# Designing a minibinder against a VapC ribonuclease

A protein surface that mixes oily and polar side chains poses a double problem: a binder must cover hydrocarbon while leaving charges and hydrogen-bonding groups with partners or water. Here that surface is a largely helical site on a VapC toxin family PIN domain ribonuclease from the Telluria group.

Target sequence: MSAKCFLDTNTLVYILQGKEPLPGAKLSQAEAEANRKGEITLRLLQSSDIAIGVQVCNELCNIALRKGFNWLKTKEMLSALQLLSADILPLTLAVHKRGIFLHDKYRFHFYDALLLAAAIESGCAVFYSEDMQHGQIIENRLTIQNPFKV

Starting binder, 67 residues: MKLEFSDKDVDELLEIDDDEGLSYEEKLDKGLEYMKENVGVSEELKEKIKEEGAYSFIVNLLVRPQR

The two are predicted to dock like this:
């Protein structure tokens, strides 16, 4: 049985940022790096038992609207994630209480603590995030990994 | 549900999607039927993929990049 993995919202945002260069133009280094990260995230979606939360879905909507990403493509991605993911985790009272505990103990920003709590409550072994400390182990049961680290 | 596409599955799905003799609806229906028969997609999931518009994401972002 493969380990269940939770994806942080920002890993999925790279999929929405993907760009094809115009004919005769080159992507900037930043654009090329975003495309590389989006491709890695797409491979994770295929190769792993992925869990996400309703919070992740809501955050993706908010980011896409605020940044002007293609709304039809965003909706199509959300539909695919919801149909294909191993779990779409609600925000329960248990998750909320664990989020407070993780915030107090580890000093994560609160909404990050909520995502980590959801990952733990769902039985995930790995939490994929670029913004948290690669290799950090939470409560002896959840390992934070940066999927983009070379 | 985890969808795994073998090299053969990628080739077959893209052959369907790249067939200029097929309408979009024909590509959609053939591609989803292939997924049901070969990739482990249930009939129920097939219908939901169609209804919710997830097919384009699956083919263009999960399947096509594997080539």
């Amino acid at each position: 049985m493969s380990a269940k993995c939770f994806l942080d919202t920002n890993t999925l945002v790279y999929i929405l940022q993907g760009k094809e260069p115009l004919p005769g133009a080159k992507l900037s280094q930043a654009e090329a790096e975003a495309n590389r990260k989006g491709e890695i995230t797409l491979r994770l979606l295929q190769s792993s038992d992925i869990a996400i939360g309703v919070q992740v879905c809501n955050e993706l909507c908010n980011i896409a609207l605020r940044k002007g990403f293609n709304w039809l493509k965003t909706k199509e991605m959300l539909s695919a994630l919801q149909l294909l993911s191993a779990d779409i985790l609600p925000l329960t009272l248990a998750v909320h209480k664990r989020g407070i505990f993780l915030h107090d103990k580890y000093r994560f920003h609160f909404y990050d603590a909520l995502l980590l709590a959801a990952a733990i409550e769902s039985g995930c072994a790995v939490f994929y995030s670029e913004d948290m400390q690669h290799g950090q182990i939470i409560e002896n049961r959840l390992t934070i990994q940066n999927p983009f680290k070379v | 549900m985890k969808l795994e596409f073998s090299d053969k599955d990628v080739d077959e799905l893209l052959e369907i999607d790249d067939d200029e003799g097929l309408s979009y609806e024909e590509k959609l229906d053939k591609g989803l039927e292939y997924m049901k028969e070969n990739v482990g997609v249930s009939e129920e999931l097939k219908e939901k993929i169609k209804e919710e518009g997830a097919y384009s994401f699956i083919v263009n972002l999960l399947v096509r990049p594997q080539r």

None of these binders has been made or assayed, so all structures and binding effects are predictions. Each step makes replacements in the working design, the best binder so far, and is judged against it.

Step 1. What follows from leucine in place of Phe57 and histidine in place of Ile58, when the starting binder has no reliable placement on the target? Result: The pair is predicted to be deleterious, and the start remains the working design. Neither binder docks convincingly, so contacts cannot explain the difference.

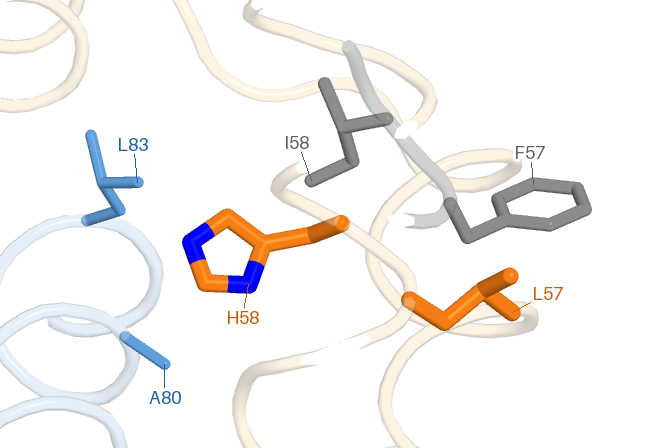
Leucine for Phe57 and histidine for Ile58 are overlaid near target Ala80 and Leu83, with old side chains gray, new ones orange and target residues blue. Only one of the repeated predictions is pictured each time, with dashes for its possible hydrogen bonds; the discussion ignores those that don't recur across predictions.

Step 2. How does that same unplaced binder fare with serine in place of Glu52 and leucine in place of Pro65? Result: These replacements are predicted to be strongly beneficial, and both carry forward. Leu65 rests against target Leu42, Arg43 and Gln46, its backbone hydrogen-bonding to Arg43, while Ser52 grazes target Ser79 and Leu83. Leucine plausibly offers a better helix and more packing surface than proline, though either replacement could be responsible.

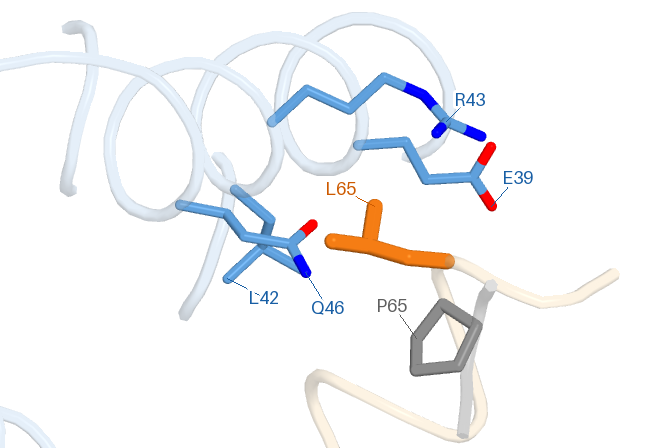
Leucine replaces Pro65 beside target Glu39, Leu42, Arg43 and Gln46.

Step 3. Binder Lys2 brushes target Leu84, Arg64 lies against target Leu42, and Arg67 forms a salt bridge with target Glu20. What about leucine in place of Lys2, glutamine in place of Arg64 and glutamate in place of Arg67? Result: The predicted effect is strongly deleterious, and docking becomes uncertain. Removing three positive charges, with one reversed near a target glutamate, may be the cause.

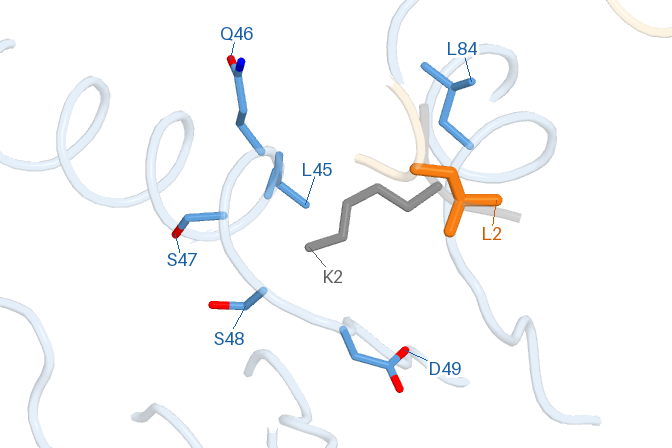
Leucine replaces Lys2 near target Leu45, Gln46 and Leu84.

Step 4. Binder Ala54 sits against target Ser79 and Ala80, and Leu65 against target Leu42, Arg43 and Gln46. What happens with glycine in place of Ala54 and asparagine in place of Leu65? Result: Together they are predicted to be strongly deleterious. The binder shifts, Gly54 makes only glancing contact, and Asn65 meets target Glu39 and Leu42. Its hydrogen bond to the Glu39 backbone apparently cannot offset two smaller, less helix-friendly residues.

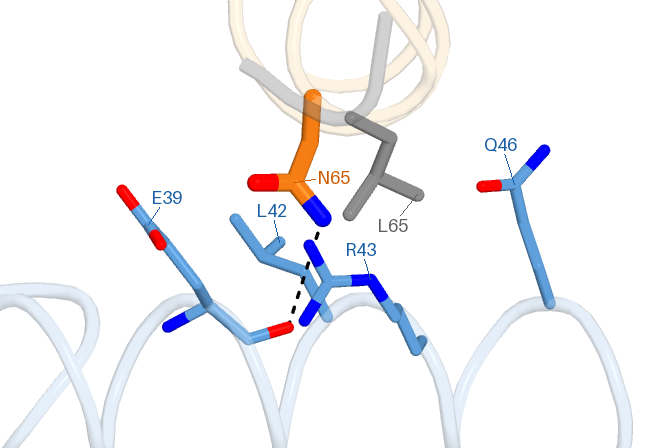
Asparagine replaces Leu65 among target Glu39, Leu42, Arg43 and Gln46.

Step 5. Binder Ser56 just reaches target Glu76, and Leu61 touches target Leu42. What comes of asparagine in place of Ser56 and glutamine in place of Leu61? Result: The pair is predicted to be beneficial and joins the working design. Asn56 hydrogen-bonds to target Glu76, Gln61 bonds to the backbone of target Leu42 while retaining its packing, and binder Phe57 gains target Ile15. Both amides seem to supply donors where the target offers acceptors.

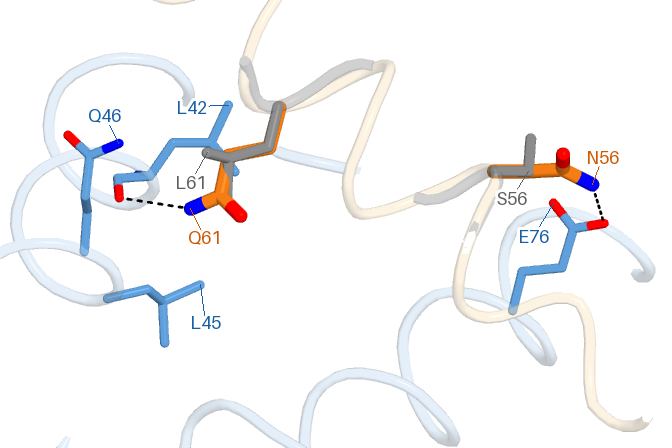
Asparagine replaces Ser56 and glutamine replaces Leu61 near target Leu42 and Glu76.

Step 6. Binder Lys48 touches target Leu83; Phe57 nestles among target Ile15, Leu42, Met77 and Ala80; Leu65 covers target Glu39, Leu42 and Arg43. What about arginine in place of Lys48, valine in place of Phe57 and glutamine in place of Leu65? Result: A strongly deleterious effect is predicted, with no dependable placement. Valine probably cannot span the ring's contacts, and glutamine is more polar than leucine.

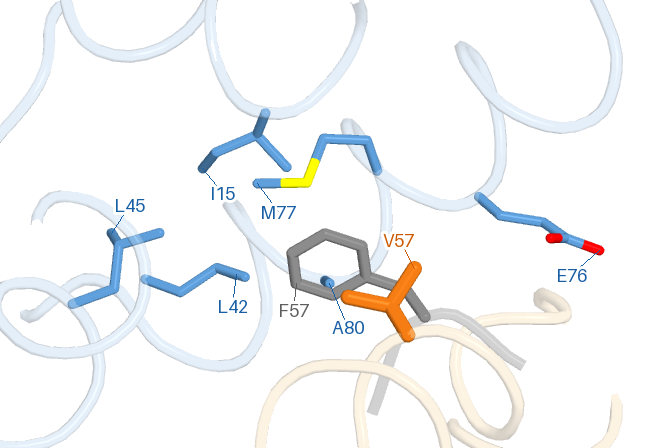
Valine replaces Phe57 near target Ile15, Leu42, Met77 and Ala80.

Step 7. Binder Ile49 contacts target Leu84, Ser52 skims target Glu76, Ser79 and Leu83, and Arg64 hydrogen-bonds to the target's Ile15 backbone. What follows from threonine in place of Ile49, alanine in place of Ser52 and lysine in place of Arg64? Result: This set is predicted to be strongly deleterious. No clear docking remains, perhaps because threonine offers less hydrocarbon and lysine lacks arginine's hydrogen-bonding geometry.

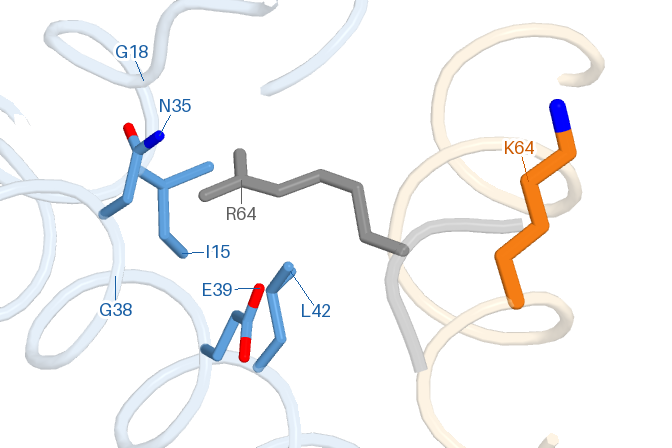
Lysine is overlaid on Arg64 near target Ile15, Gly18 and Leu42.

Step 8. Binder Asn56 bonds to target Glu76, Asn60 has no lasting partner, and Leu65 covers target Glu39, Leu42 and Arg43. How do aspartate in place of Asn56, phenylalanine in place of Asn60 and glycine in place of Leu65 fare? Result: They are predicted to be strongly deleterious. Asp56 puts negative charge beside target Glu76, and neither Phe60 nor Gly65 holds a contact. Repulsion and lost packing probably both contribute.

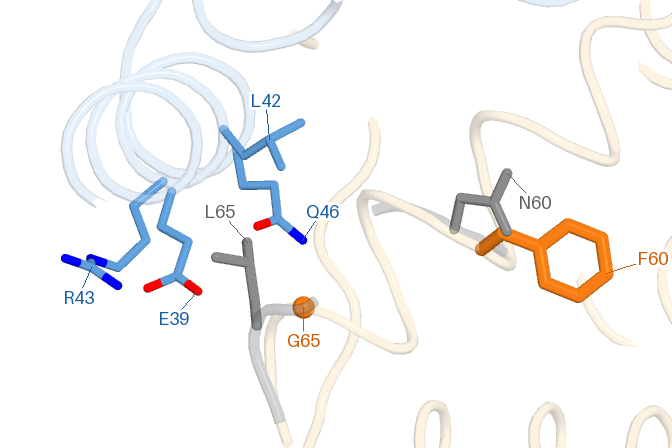
Glycine replaces Leu65 and phenylalanine replaces Asn60, with target Glu39, Leu42 and Arg43 drawn.

Step 9. With Ser52 skimming the target and Leu65 on target Glu39, Leu42 and Arg43, what about proline in place of Ser52 and phenylalanine in place of Leu65? Result: The prediction is strongly deleterious. The binder moves, Phe65 retains only target Leu42, and binder Leu45 and Ile49 leave target Leu84. Proline may distort its helix, and the rigid ring may fit poorly.

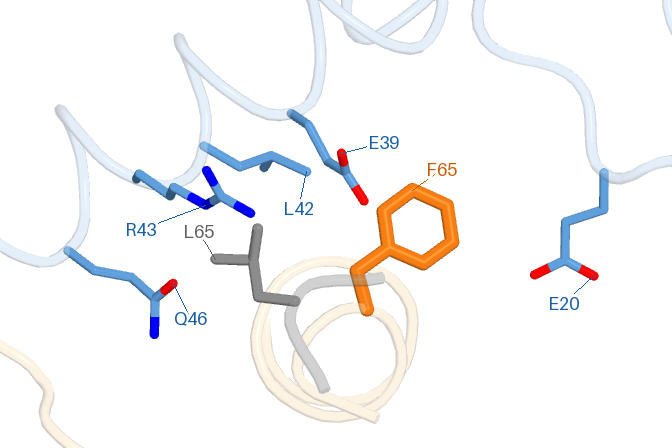
Phenylalanine replaces Leu65 near target Glu39, Leu42 and Arg43.

Step 10. Binder Leu3 and Ile49 both touch target Leu84, whereas Leu28 has no regular target contact. What comes of valine in place of Leu3, methionine in place of Leu28 and leucine in place of Ile49? Result: The combination is predicted to be beneficial, and all three are kept. Leu49 spans target Leu83 and Leu84, Val3 retains Leu84, and Met28 stays unengaged. Binder Met1 gains a backbone hydrogen bond with target Leu45 and packing against target Gln46 and Leu84. A better fit around the target's leucine pair is plausible, but no replacement is isolated.

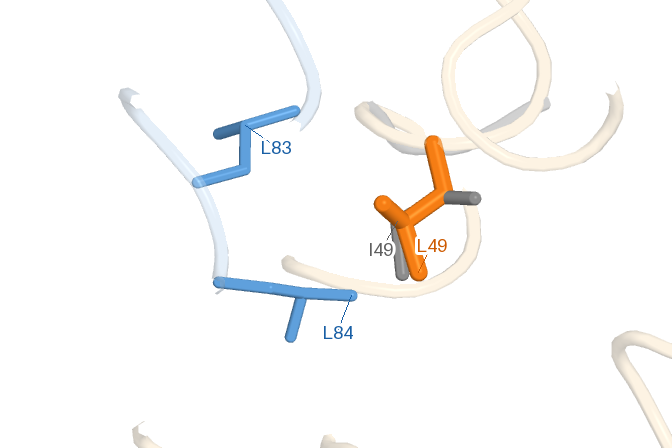
Leucine replaces Ile49 beside target Leu83 and Leu84.

Step 11. Binder Lys2 now hydrogen-bonds to the target backbone at Gln82, Leu84 and Ala86, and Phe57 touches target Ile15, Leu42, Glu76, Met77 and Ala80. What about glutamate in place of Lys2 and glutamine in place of Phe57? Result: The pair is predicted to be strongly deleterious, leaving the placement unresolved. Likely reasons are that glutamate's side chain cannot donate to backbone carbonyls and glutamine suits oily surroundings poorly.

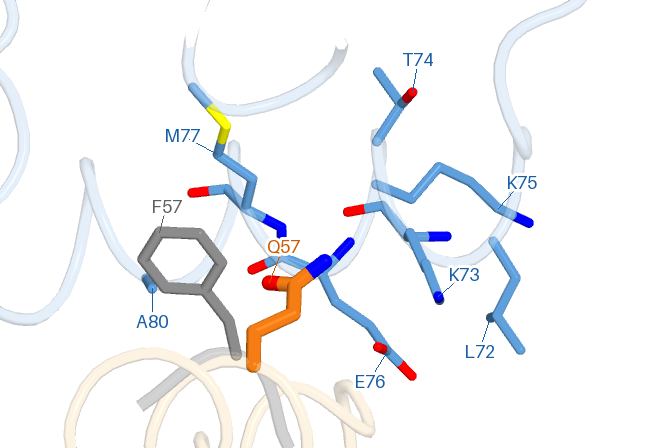
Glutamine is overlaid on Phe57 near target Glu76, Met77 and Ala80.

Step 12. Binder Val3 touches target Leu84, binder Leu45 meets target Leu83, and Leu65 covers target Glu39, Leu42 and Arg43. What happens with isoleucine in place of Val3, valine in place of Leu45 and tryptophan in place of Leu65? Result: A strongly deleterious change is predicted. Ile3 and Trp65 keep the same partners, but Val45 scarcely reaches the target, and binder Met1 and Arg64 lose their hydrogen bonds. Altered side-chain sizes may disturb the wider fit.

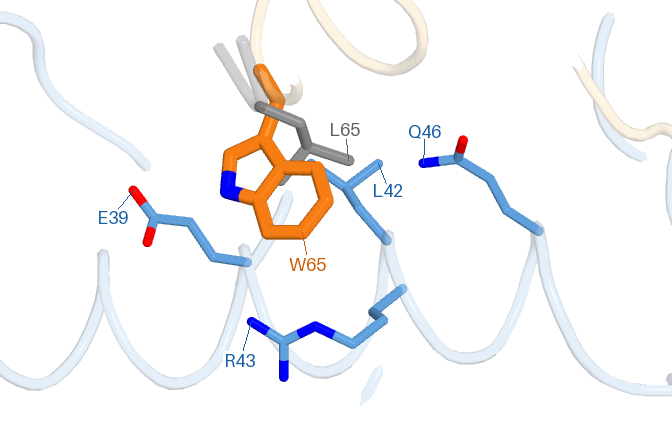
Tryptophan replaces Leu65 against target Glu39, Leu42 and Arg43.

Step 13. Binder Leu49 spans target Leu83 and Leu84, while Arg64 engages target Ile15 and Leu42. How do phenylalanine in place of Leu49 and serine in place of Arg64 fare? Result: They are predicted to be deleterious. Phe49 keeps both leucines, but Ser64 has no lasting contact, and binder Met1 and Lys2 lose hydrogen bonds. New contacts between binder Leu62 and target Gln46 apparently fail to compensate.

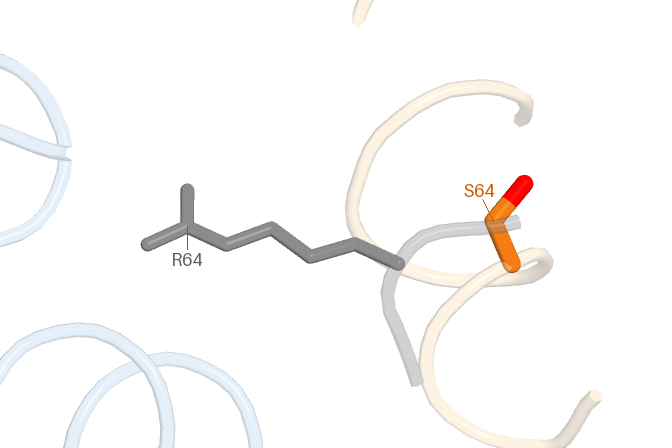
Serine and the Arg64 it replaces are overlaid, with no target residue close enough to draw.

Step 14. Binder Lys48 rests on target Leu83, and Ala54 on target Ser79 and Ala80. What follows from arginine in place of Lys48 and glutamate in place of Ala54? Result: This pair is predicted to be strongly deleterious, and docking becomes unreliable. Glutamate may be too large and charged for alanine's space, although arginine, also present in step 6, could contribute.

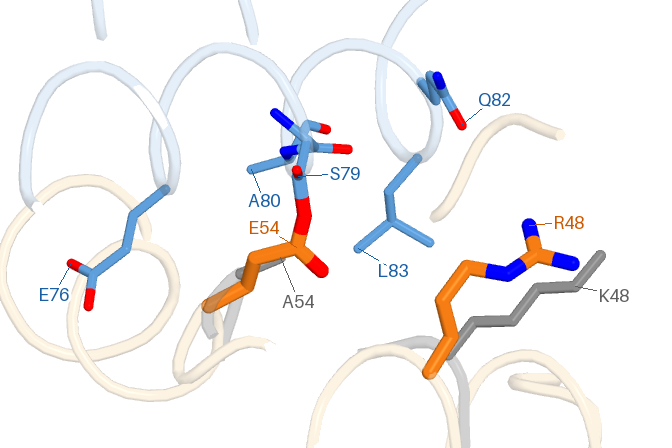
Glutamate replaces Ala54 and arginine replaces Lys48 near target Ser79, Ala80 and Leu83.

Step 15. Binder Leu49 covers the target's leucine pair, Ser52 skims its edge, and Leu62 brushes target Gln46. What about arginine in place of Leu49, glutamate in place of Ser52 and lysine in place of Leu62? Result: The predicted effect is strongly deleterious. The binder finds no settled position, plausibly because burying charges against target Leu83 and Leu84 is costly.

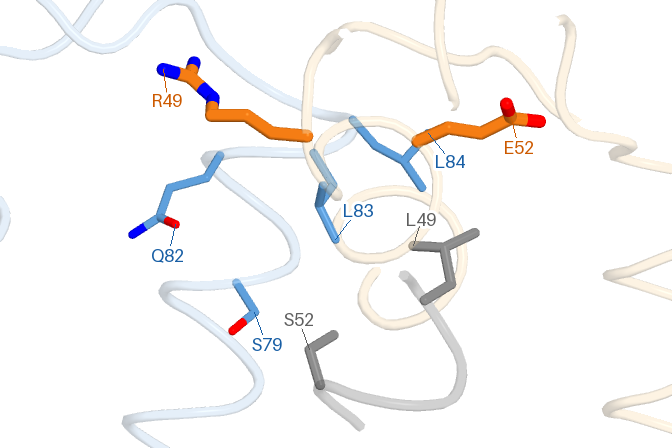
Arginine is overlaid on Leu49, and glutamate on Ser52, near target Ser79, Leu83 and Leu84.

Step 16. Binder Met1 engages target Leu45, Gln46 and Leu84, and Phe57 occupies the patch around target Met77. What comes of phenylalanine in place of Met1 and leucine in place of Phe57? Result: These replacements are predicted to be strongly deleterious, with no trustworthy docking. Both are hydrophobic, which suggests that shape also matters at one or both positions.

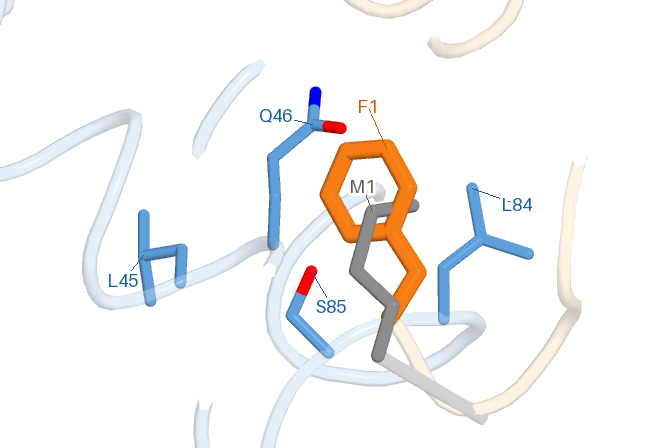
Phenylalanine replaces Met1 near target Leu45, Gln46, Leu84 and Ser85.

Step 17. Given those same Met1 and Phe57 contacts, and Ser52's light touch, what about tryptophan in place of Met1, isoleucine in place of Ser52 and tyrosine in place of Phe57? Result: The trio is predicted to be strongly deleterious. Each side chain grows, so crowding is possible, but no reliable complex is available to show it.

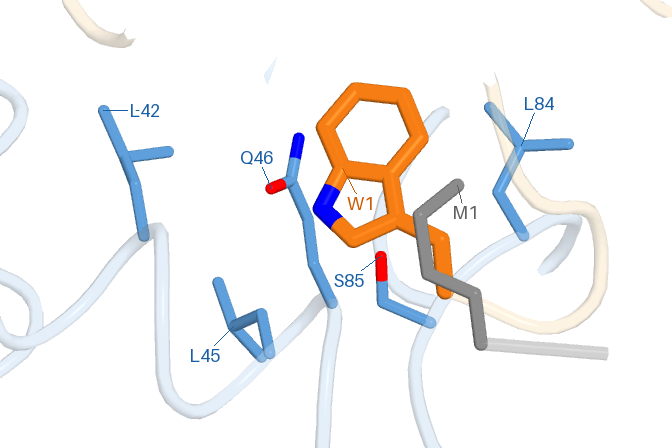
Tryptophan replaces Met1 near target Leu45, Gln46 and Leu84.

Step 18. Binder Met1 lies against target Gln46 and Leu84, and Leu49 against target Leu83 and Leu84. What happens with phenylalanine in place of Met1 and isoleucine in place of Leu49? Result: A strongly deleterious effect is predicted. Phe1 keeps the backbone bond to target Leu45 but moves its packing to target Ser85. Ile49 loses target Leu83, and Lys2 loses its bond to target Gln82. Thinner coverage of the leucine pair is a likely cause.

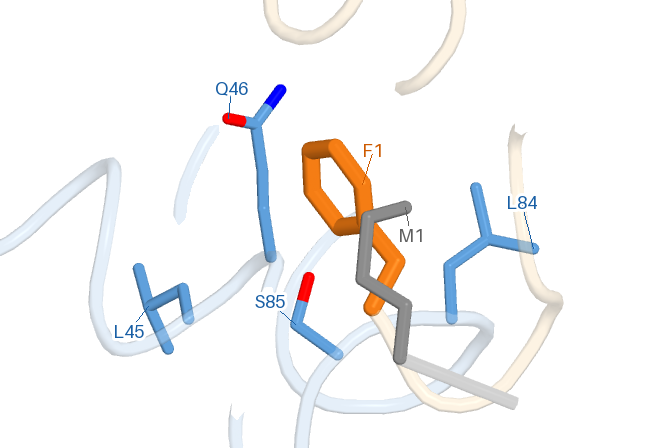
Phenylalanine stands in for Met1 beside target Leu45, Leu84 and Ser85.

The best design overall comes from step 10. It carries Val3, Met28, Leu49, Ser52, Asn56, Gln61 and Leu65, has a confidently modelled interface, and is predicted to be far better than the start.

Final sequence: MKVEFSDKDVDELLEIDDDEGLSYEEKMDKGLEYMKENVGVSEELKEKLKESGAYNFIVNQLVRLQR

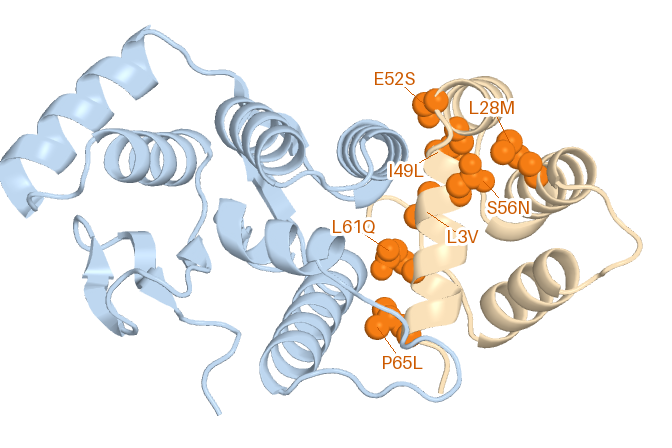
The final complex shows the target in pale blue and the binder in pale orange, with side chains that differ from the start as orange spheres.

The predictions favor closely fitted hydrophobic side chains in three places. Binder Phe57 sits among target Ile15, Leu42, Met77 and Ala80. Binder Leu65 covers target Glu39, Leu42 and Arg43. Target Leu83 and Leu84 are covered by binder Leu49, together with Met1, Val3, Leu45, Lys48 and Ile58.

Around these, the favored binder keeps a small Ala54, Gln61 against target Leu42, and well-placed hydrogen-bond donors: Asn56 for target Glu76, and Lys2 and Arg64 for the target backbone. Because replacements always come in groups, each preference is an inference. With that caution, the predictions argue against acidic residues at binder positions 2, 52, 54 and 56, charge against the leucine pair, proline or glycine in the contacting helices, and exchanging Met1, Phe57 or Leu65 merely for another hydrophobic shape.